Q: The target is a bacterial hotdog fold thioesterase: MDYPQFDYSKTVMGALGIEMLEFSPERVVAVMPVTWKTHNPYGTLHGGVSVVMAETVASAGSYLFIDHQKQSAVGLEINANHIKSVAQGMVKATGKPVHIGKKTIVWEIHIVDETEDLVCISRCTMAILDKSKNEISNK

The starting binder is: MQDEIEEEINRLLQELIRALVELKQAQREGRDDKEAKERRRELKKRAEELIKQLRKLFEEANEKHYGLNYDFYLVFYFLKQWMKKVFKND

Co-folded model of the target and the binder:
């Protein structure tokens, strides 16, 4: 561990095995294994875990668009429709920004299984917060 | 100053993003002539140099006990993951 304040394994993303295959302003592509760590009680990928993956893609991708000294990006809203069950193997999330605004970035994320069948479709809105707002004027 | 280190980190991260985007685009074009191969090699070297510079800045911030924005570490971590995939395809 090169940096004491950063340990990916001590995050939900690291615990679930989420890894980035592409991390660019045009799109973010991540993969995650489907194992007992991601299962619902019926032995298939938990829909909430798909939502964690989708929000990870949108949140991480939004950091490519902000000035980290002055801004932060936080989840505002996420929705998802769960289409196909998957019990094992890998899932792949592809996220693209569909709106890049002053106060929000909206992402569309598709999660597919190894046969490229749709497992989940999600939309996530990230709020862009001004870090210096409280220092300049608060009331 | 911490603000100066964070500004430099931010700038180098943007340059790294640009280099990787350009390298990925060059790979998608799939050209195999000498000029295309040399261009991809130059982009790889630039990305590797940026990684080294960023590591030095993060190490300097740690030695000076600066509490850098966590976003810098996370973005850098994911860019390194992407770079490994891009380099494997070349």

A: All structures and binding effects here are computed, not measured.

Q: Do glutamate in place of the binder's Asn62 and threonine in place of its Tyr73 improve binding?

A: No, they bring a large predicted regression. In helix 2, Asn62 rests on target Pro4, whereas glutamate only grazes target Asp2. In helix 3, Tyr73 covers target Tyr3, Gln5 and Phe6 and hydrogen-bonds to Gln5; the smaller threonine keeps only Phe6. Binder Asp71 and Gln81 also lose hydrogen bonds. Either mutation could be responsible.

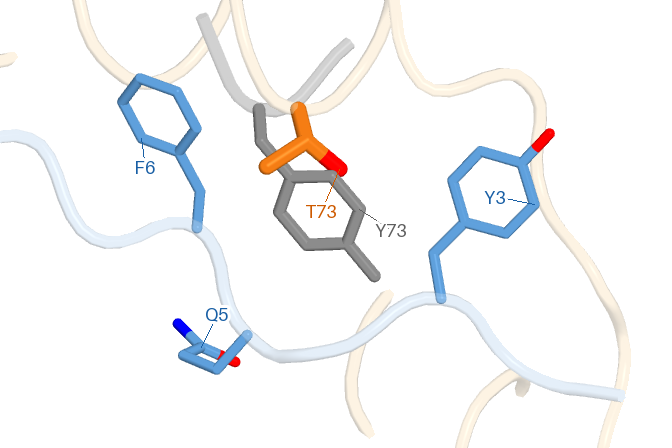
Threonine (orange) in place of Tyr73 (gray), with target Tyr3, Gln5 and Phe6 (blue). The close-ups each come from a single predicted structure, whose polar contacts are dashed; the text follows the consensus of the predictions, so the two can differ.

Q: Assume leucine in place of Asp71 and tyrosine in place of Phe72. Is binding predicted to drop?

A: Yes, sharply, and no reliable pose emerges. Both helix 3 residues originally touch target His68, and Asp71 also meets target Tyr63. Leucine cannot make aspartate's hydrogen bond to His68, a plausible cause, though this candidate alone cannot separate the mutations.

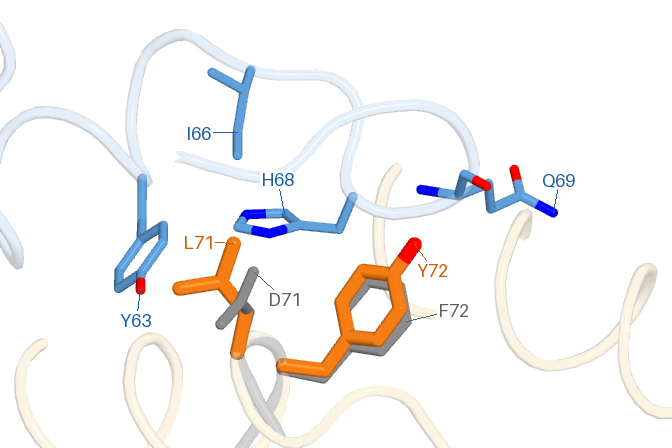
Leucine in place of Asp71 and tyrosine in place of Phe72, overlaid on the earlier pose near target Tyr63 and His68.

Q: What would you expect from isoleucine in place of Asp71 and tryptophan in place of Lys85?

A: Probably much weaker binding, with no dependable pose. Position 71 again loses its polar group, while a bulky ring replaces the flexible helix 3 lysine lying against target Leu21.

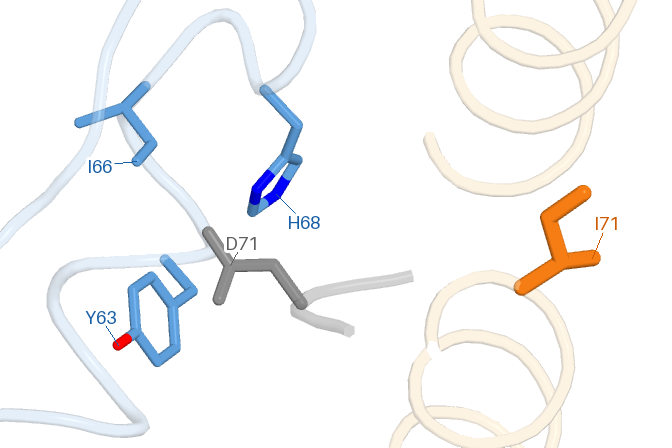
Isoleucine in place of Asp71, overlaid on the earlier pose near target Tyr63 and His68.

Q: Would tryptophan in place of Val75 and leucine in place of Tyr77 make binding worse or better?

A: Far worse, by prediction, and the placement is uncertain. On helix 3, Val75 fits against target Tyr63, and Tyr77 against target Phe6 and Tyr8. Tryptophan may crowd the first site, or leucine underfill the second.

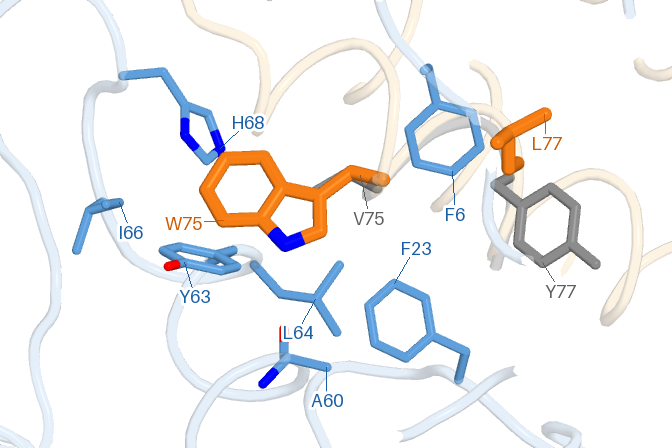
Tryptophan in place of Val75 and leucine in place of Tyr77, overlaid on the earlier pose near target Phe6 and Tyr63.

Q: True or false: with aspartate in place of Asn69, the candidate binds less tightly than the current lead.

A: True, as modelled. Asn69, in the loop before helix 3, hydrogen-bonds to the backbone of target His68. Aspartate makes no lasting contact and the pose changes, perhaps because it lacks asparagine's hydrogen-bond donor.

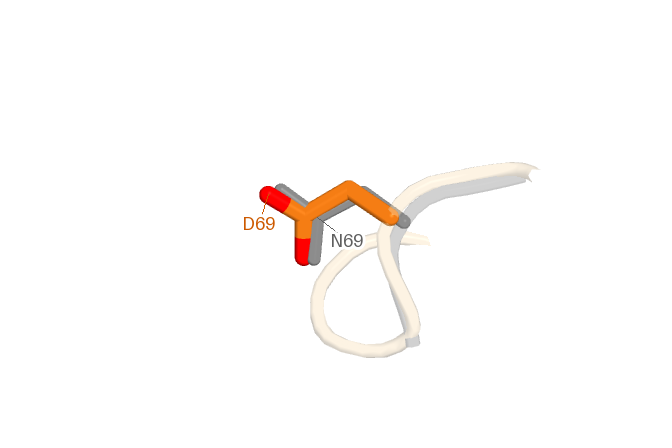
Aspartate in place of Asn69, with the earlier binder overlaid on the new pose.

Q: Claim: tyrosine in place of Phe72 with asparagine in place of Lys85 leaves binding about equal. True or false?

A: False; predicted binding is better, and this becomes the current lead. Tyr72 keeps the ring contact with target His68. Asn85 still touches target Leu21 and adds a hydrogen bond to its backbone, which may help, though neither mutation is tested alone. Tyr72 being acceptable here casts suspicion on Leu71 in the earlier pairing.

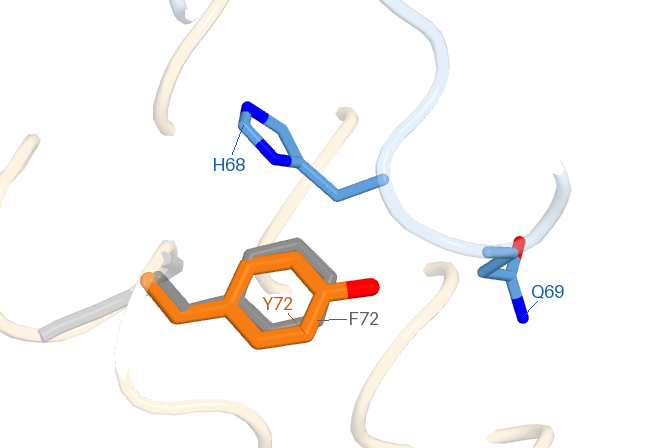
Tyrosine in place of Phe72, near target His68 and Gln69.

Q: Are histidine in place of Val21 and tyrosine in place of Phe78 an improvement?

A: No, predicted binding is neither better nor worse. Val21, in helix 1, skims target Ser24 and Pro25; histidine hydrogen-bonds to target Glu26. In helix 3, Tyr78 preserves phenylalanine's contacts with target Tyr8, Met20, Phe23 and Ala60 and hydrogen-bonds to Tyr8. The new bonds may merely replace bonds to water.

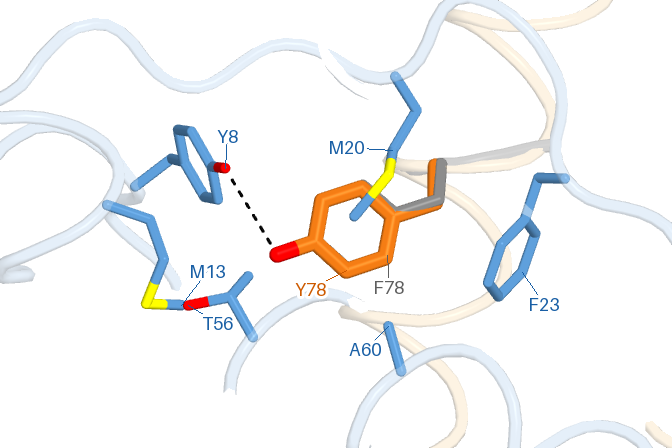
Tyrosine in place of Phe78, among target Tyr8, Met20, Phe23 and Ala60.

Q: Assume valine in place of Phe58 and isoleucine in place of Phe78. Does binding drop?

A: Yes, it is predicted to fall steeply, with no trustworthy pose. Phe58, in helix 2, lies against target Tyr3, and Phe78 occupies the largely hydrophobic pocket around target Met20. Smaller, branched side chains probably cannot match the rings' coverage at one or both sites.

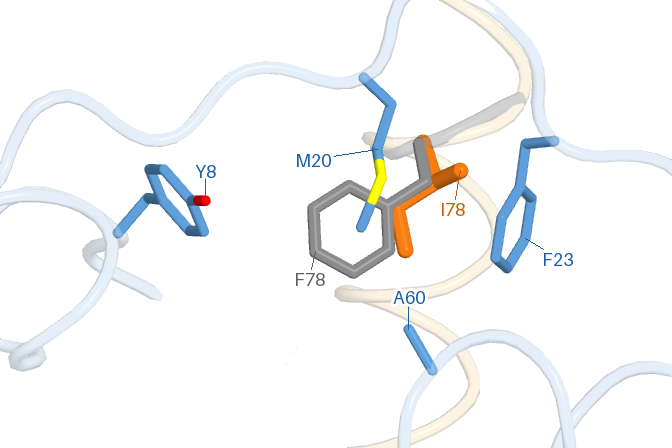
Isoleucine in place of Phe78, overlaid on the earlier pose among target Tyr8, Met20, Phe23 and Ala60.

Q: What should glutamate in place of Asp3 and arginine in place of Tyr77 do?

A: Probably weaken binding greatly. Helix 1's Asp3 has a backbone hydrogen bond to target Gln69, and Tyr77 lies on target Phe6 and Tyr8. Neither replacement holds a contact, and the pose shifts. A charged chain may be a poor substitute on that aromatic patch.

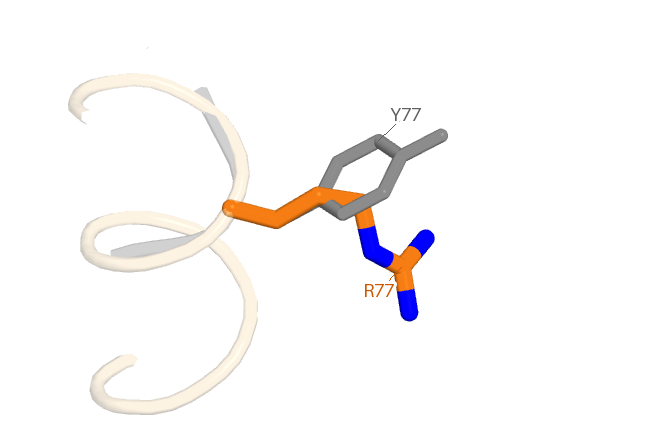
Arginine in place of Tyr77, with the earlier binder overlaid on the new pose.

Q: Would tyrosine in place of Glu6 and arginine in place of Phe78 be worse or better?

A: Much worse in the prediction, which settles on no clear pose. Glu6, in helix 1, touches target Gln69. Putting a charge into Phe78's hydrophobic pocket seems the likelier problem, though it is not isolated.

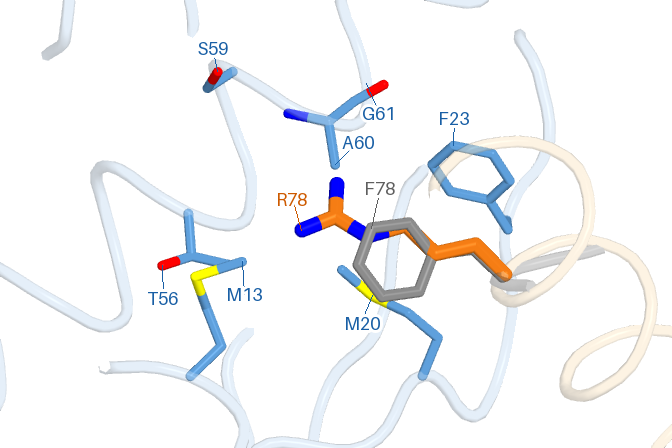
Arginine in place of Phe78, overlaid on the earlier pose near target Met20, Phe23 and Ala60.

Q: True or false: methionine in place of Asp3 with phenylalanine in place of Leu79 loosens binding.

A: True, and the computed loss is large. Met3 loses the backbone bond to target Gln69. In helix 3, Phe79 keeps leucine's contact with target Phe23 and adds target Leu64, while binder Lys24 gains a salt bridge to target Glu22. These contacts do not readily explain so large a loss.

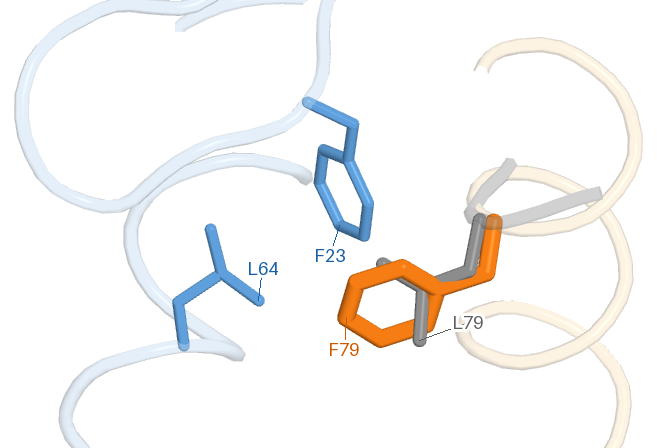
Phenylalanine in place of Leu79, beside target Phe23 and Leu64.

Q: Claim: arginine in place of Gln25 binds about as well as the current lead. True or false?

A: True, as predicted. Neither side chain at this helix 1 position stays in touch with the target, so the added charge apparently matters little.

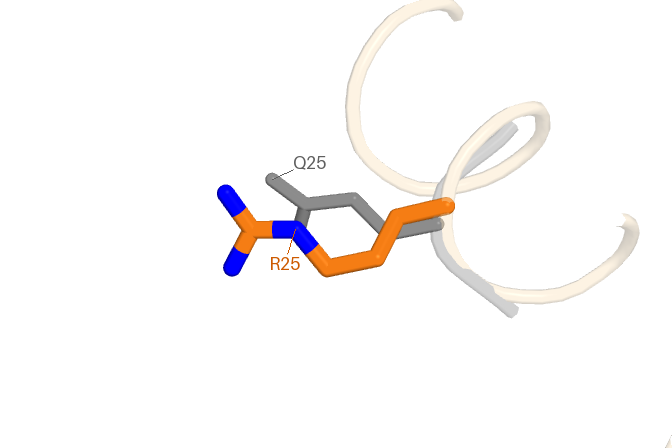
Arginine in place of Gln25.

Q: Do alanine in place of Arg28 and glutamate in place of Arg55 improve binding?

A: No, modelled binding is about unchanged. Ala28, in helix 1, gives up a salt bridge to target Glu26. Position 55, in helix 2, trades a faint contact with target Tyr3 for packing against target Met1. Binder Lys24 pairs with target Glu22, possibly compensating.

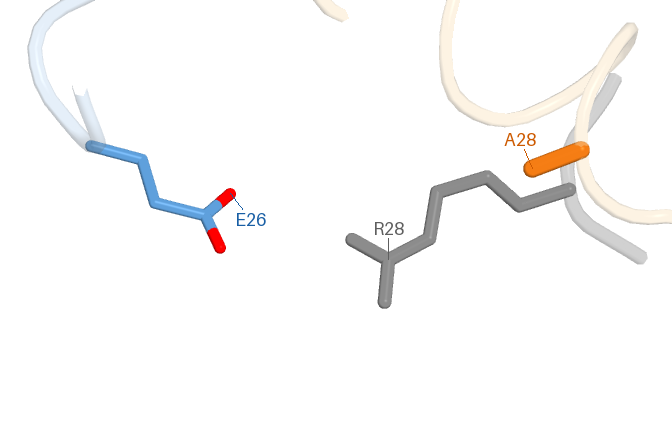
Alanine in place of Arg28, near target Glu26.

Q: Assume aspartate in place of Glu59 and phenylalanine in place of Tyr70. Does binding drop?

A: No, it is predicted to stay level. In helix 2, Asp59 hydrogen-bonds to target Tyr3, where glutamate has no regular partner. In helix 3, Phe70 stays on target Phe6 but loses tyrosine's contact with target Gln5, including a hydrogen bond to its backbone.

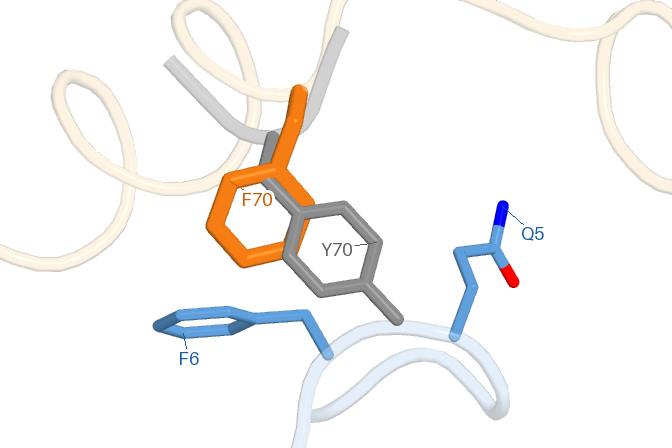
Phenylalanine in place of Tyr70, near target Gln5 and Phe6.

Q: What do you expect from aspartate in place of Glu59 alone?

A: Probably no real change. The bond to target Tyr3 forms again, and binder Asn62 also meets that ring. Since Asp59 is neutral by itself, Tyr70's hydroxyl looks dispensable too.

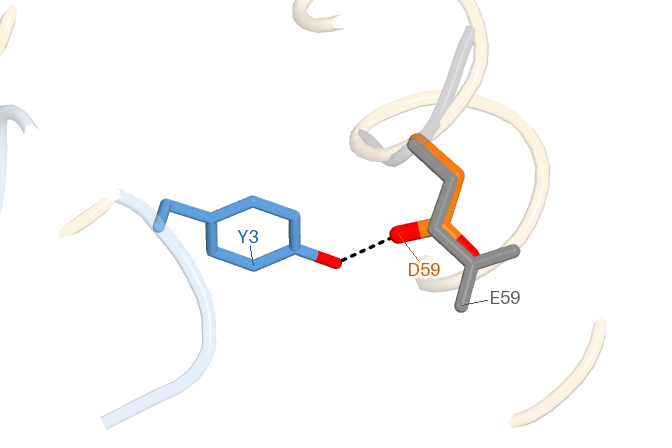
Aspartate in place of Glu59, near target Tyr3.

Q: Would proline in place of Tyr73 make binding worse or better?

A: Far worse, computationally, with no credible pose. Proline removes the ring spanning target Tyr3 and Phe6 and the hydrogen bond to target Gln5, and may distort helix 3. With the threonine candidate, this suggests the tyrosine itself matters.

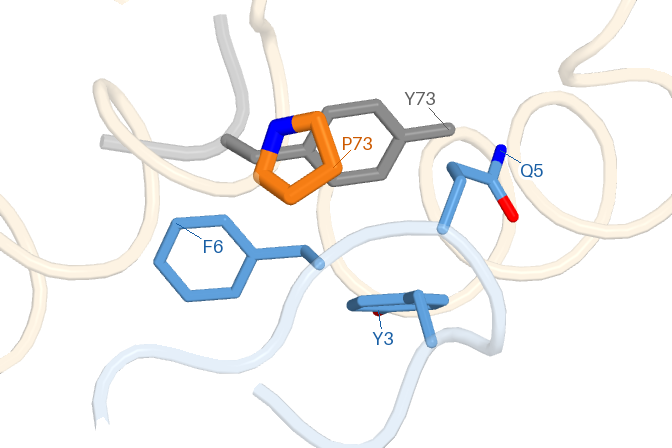
Proline in place of Tyr73, overlaid on the earlier pose near target Tyr3, Gln5 and Phe6.

Q: True or false: leucine in place of Val86 binds less tightly than the current lead.

A: False; it is predicted to bind more tightly and becomes the current lead. Neither residue keeps contact with the target, but binder Lys24 gains salt bridges to target Glu22 and Glu26. Leucine favors helices more than valine and may steady helix 3, though the contacts leave the cause open.

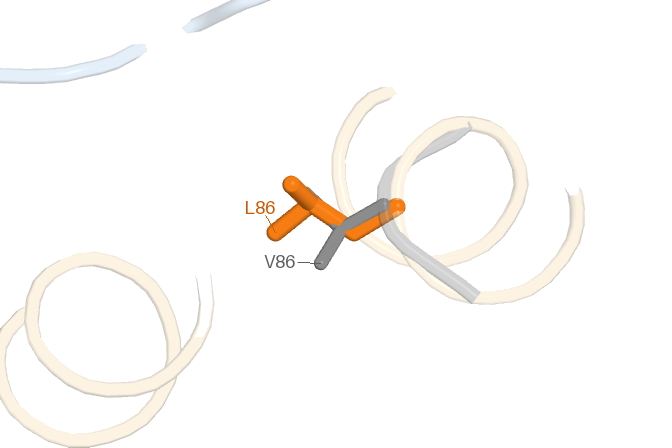
Leucine in place of Val86.

Q: Claim: arginine in place of Glu7 with phenylalanine in place of Trp82 leaves binding about equal. True or false?

A: False; predicted binding is worse. Position 7, in helix 1, only brushes target Gln69 either way. In helix 3, Trp82 spans target Glu22, Phe23 and Ser24; the smaller ring exchanges Ser24 for Leu21, perhaps fitting less well. Binder Lys24 also loses target Glu26, and binder Phe58 loses target Tyr3.

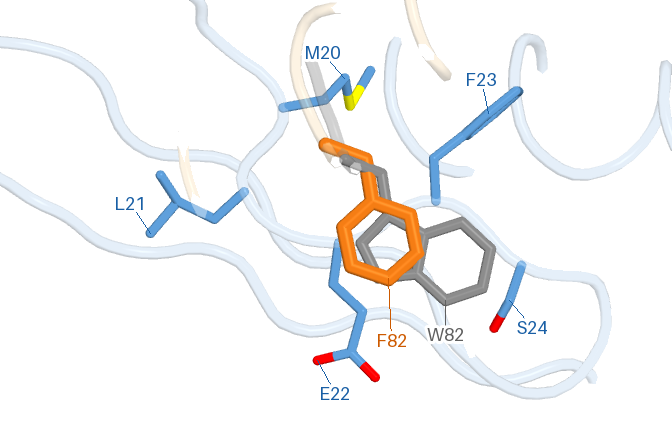
Phenylalanine in place of Trp82, beside target Leu21, Glu22, Phe23 and Ser24.

Q: Which design comes out best?

A: The one carrying Tyr72, Asn85 and Leu86, with a confidently modelled interface and better predicted binding than the start: MQDEIEEEINRLLQELIRALVELKQAQREGRDDKEAKERRRELKKRAEELIKQLRKLFEEANEKHYGLNYDYYLVFYFLKQWMKNLFKND

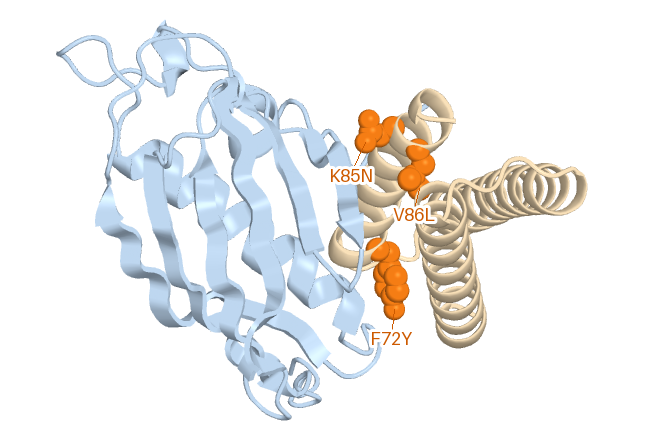
The final complex, with the target pale blue, the binder pale orange and the mutated side chains as orange spheres.

Q: What does this target want from a binder?

A: The predictions favor an interface carried by binder helix 3, with aromatics: Tyr73 and Tyr77 around target Phe6, phenylalanine or tyrosine at 78 in the pocket by target Met20, and Trp82 over target Phe23. They also favor polar partners, Asp71 for target His68 and Asn85 for target Leu21's backbone, plus compact Val75 and Leu79, helix-friendly Leu86, and keeping Asp3 and Asn69.

They disfavor shrinking those rings, arginine at 77 or 78, a hydrophobe at 71 and proline at 73, while extra peripheral hydrogen bonds offer little. Much of this rests on paired mutations, so individual preferences remain inferences.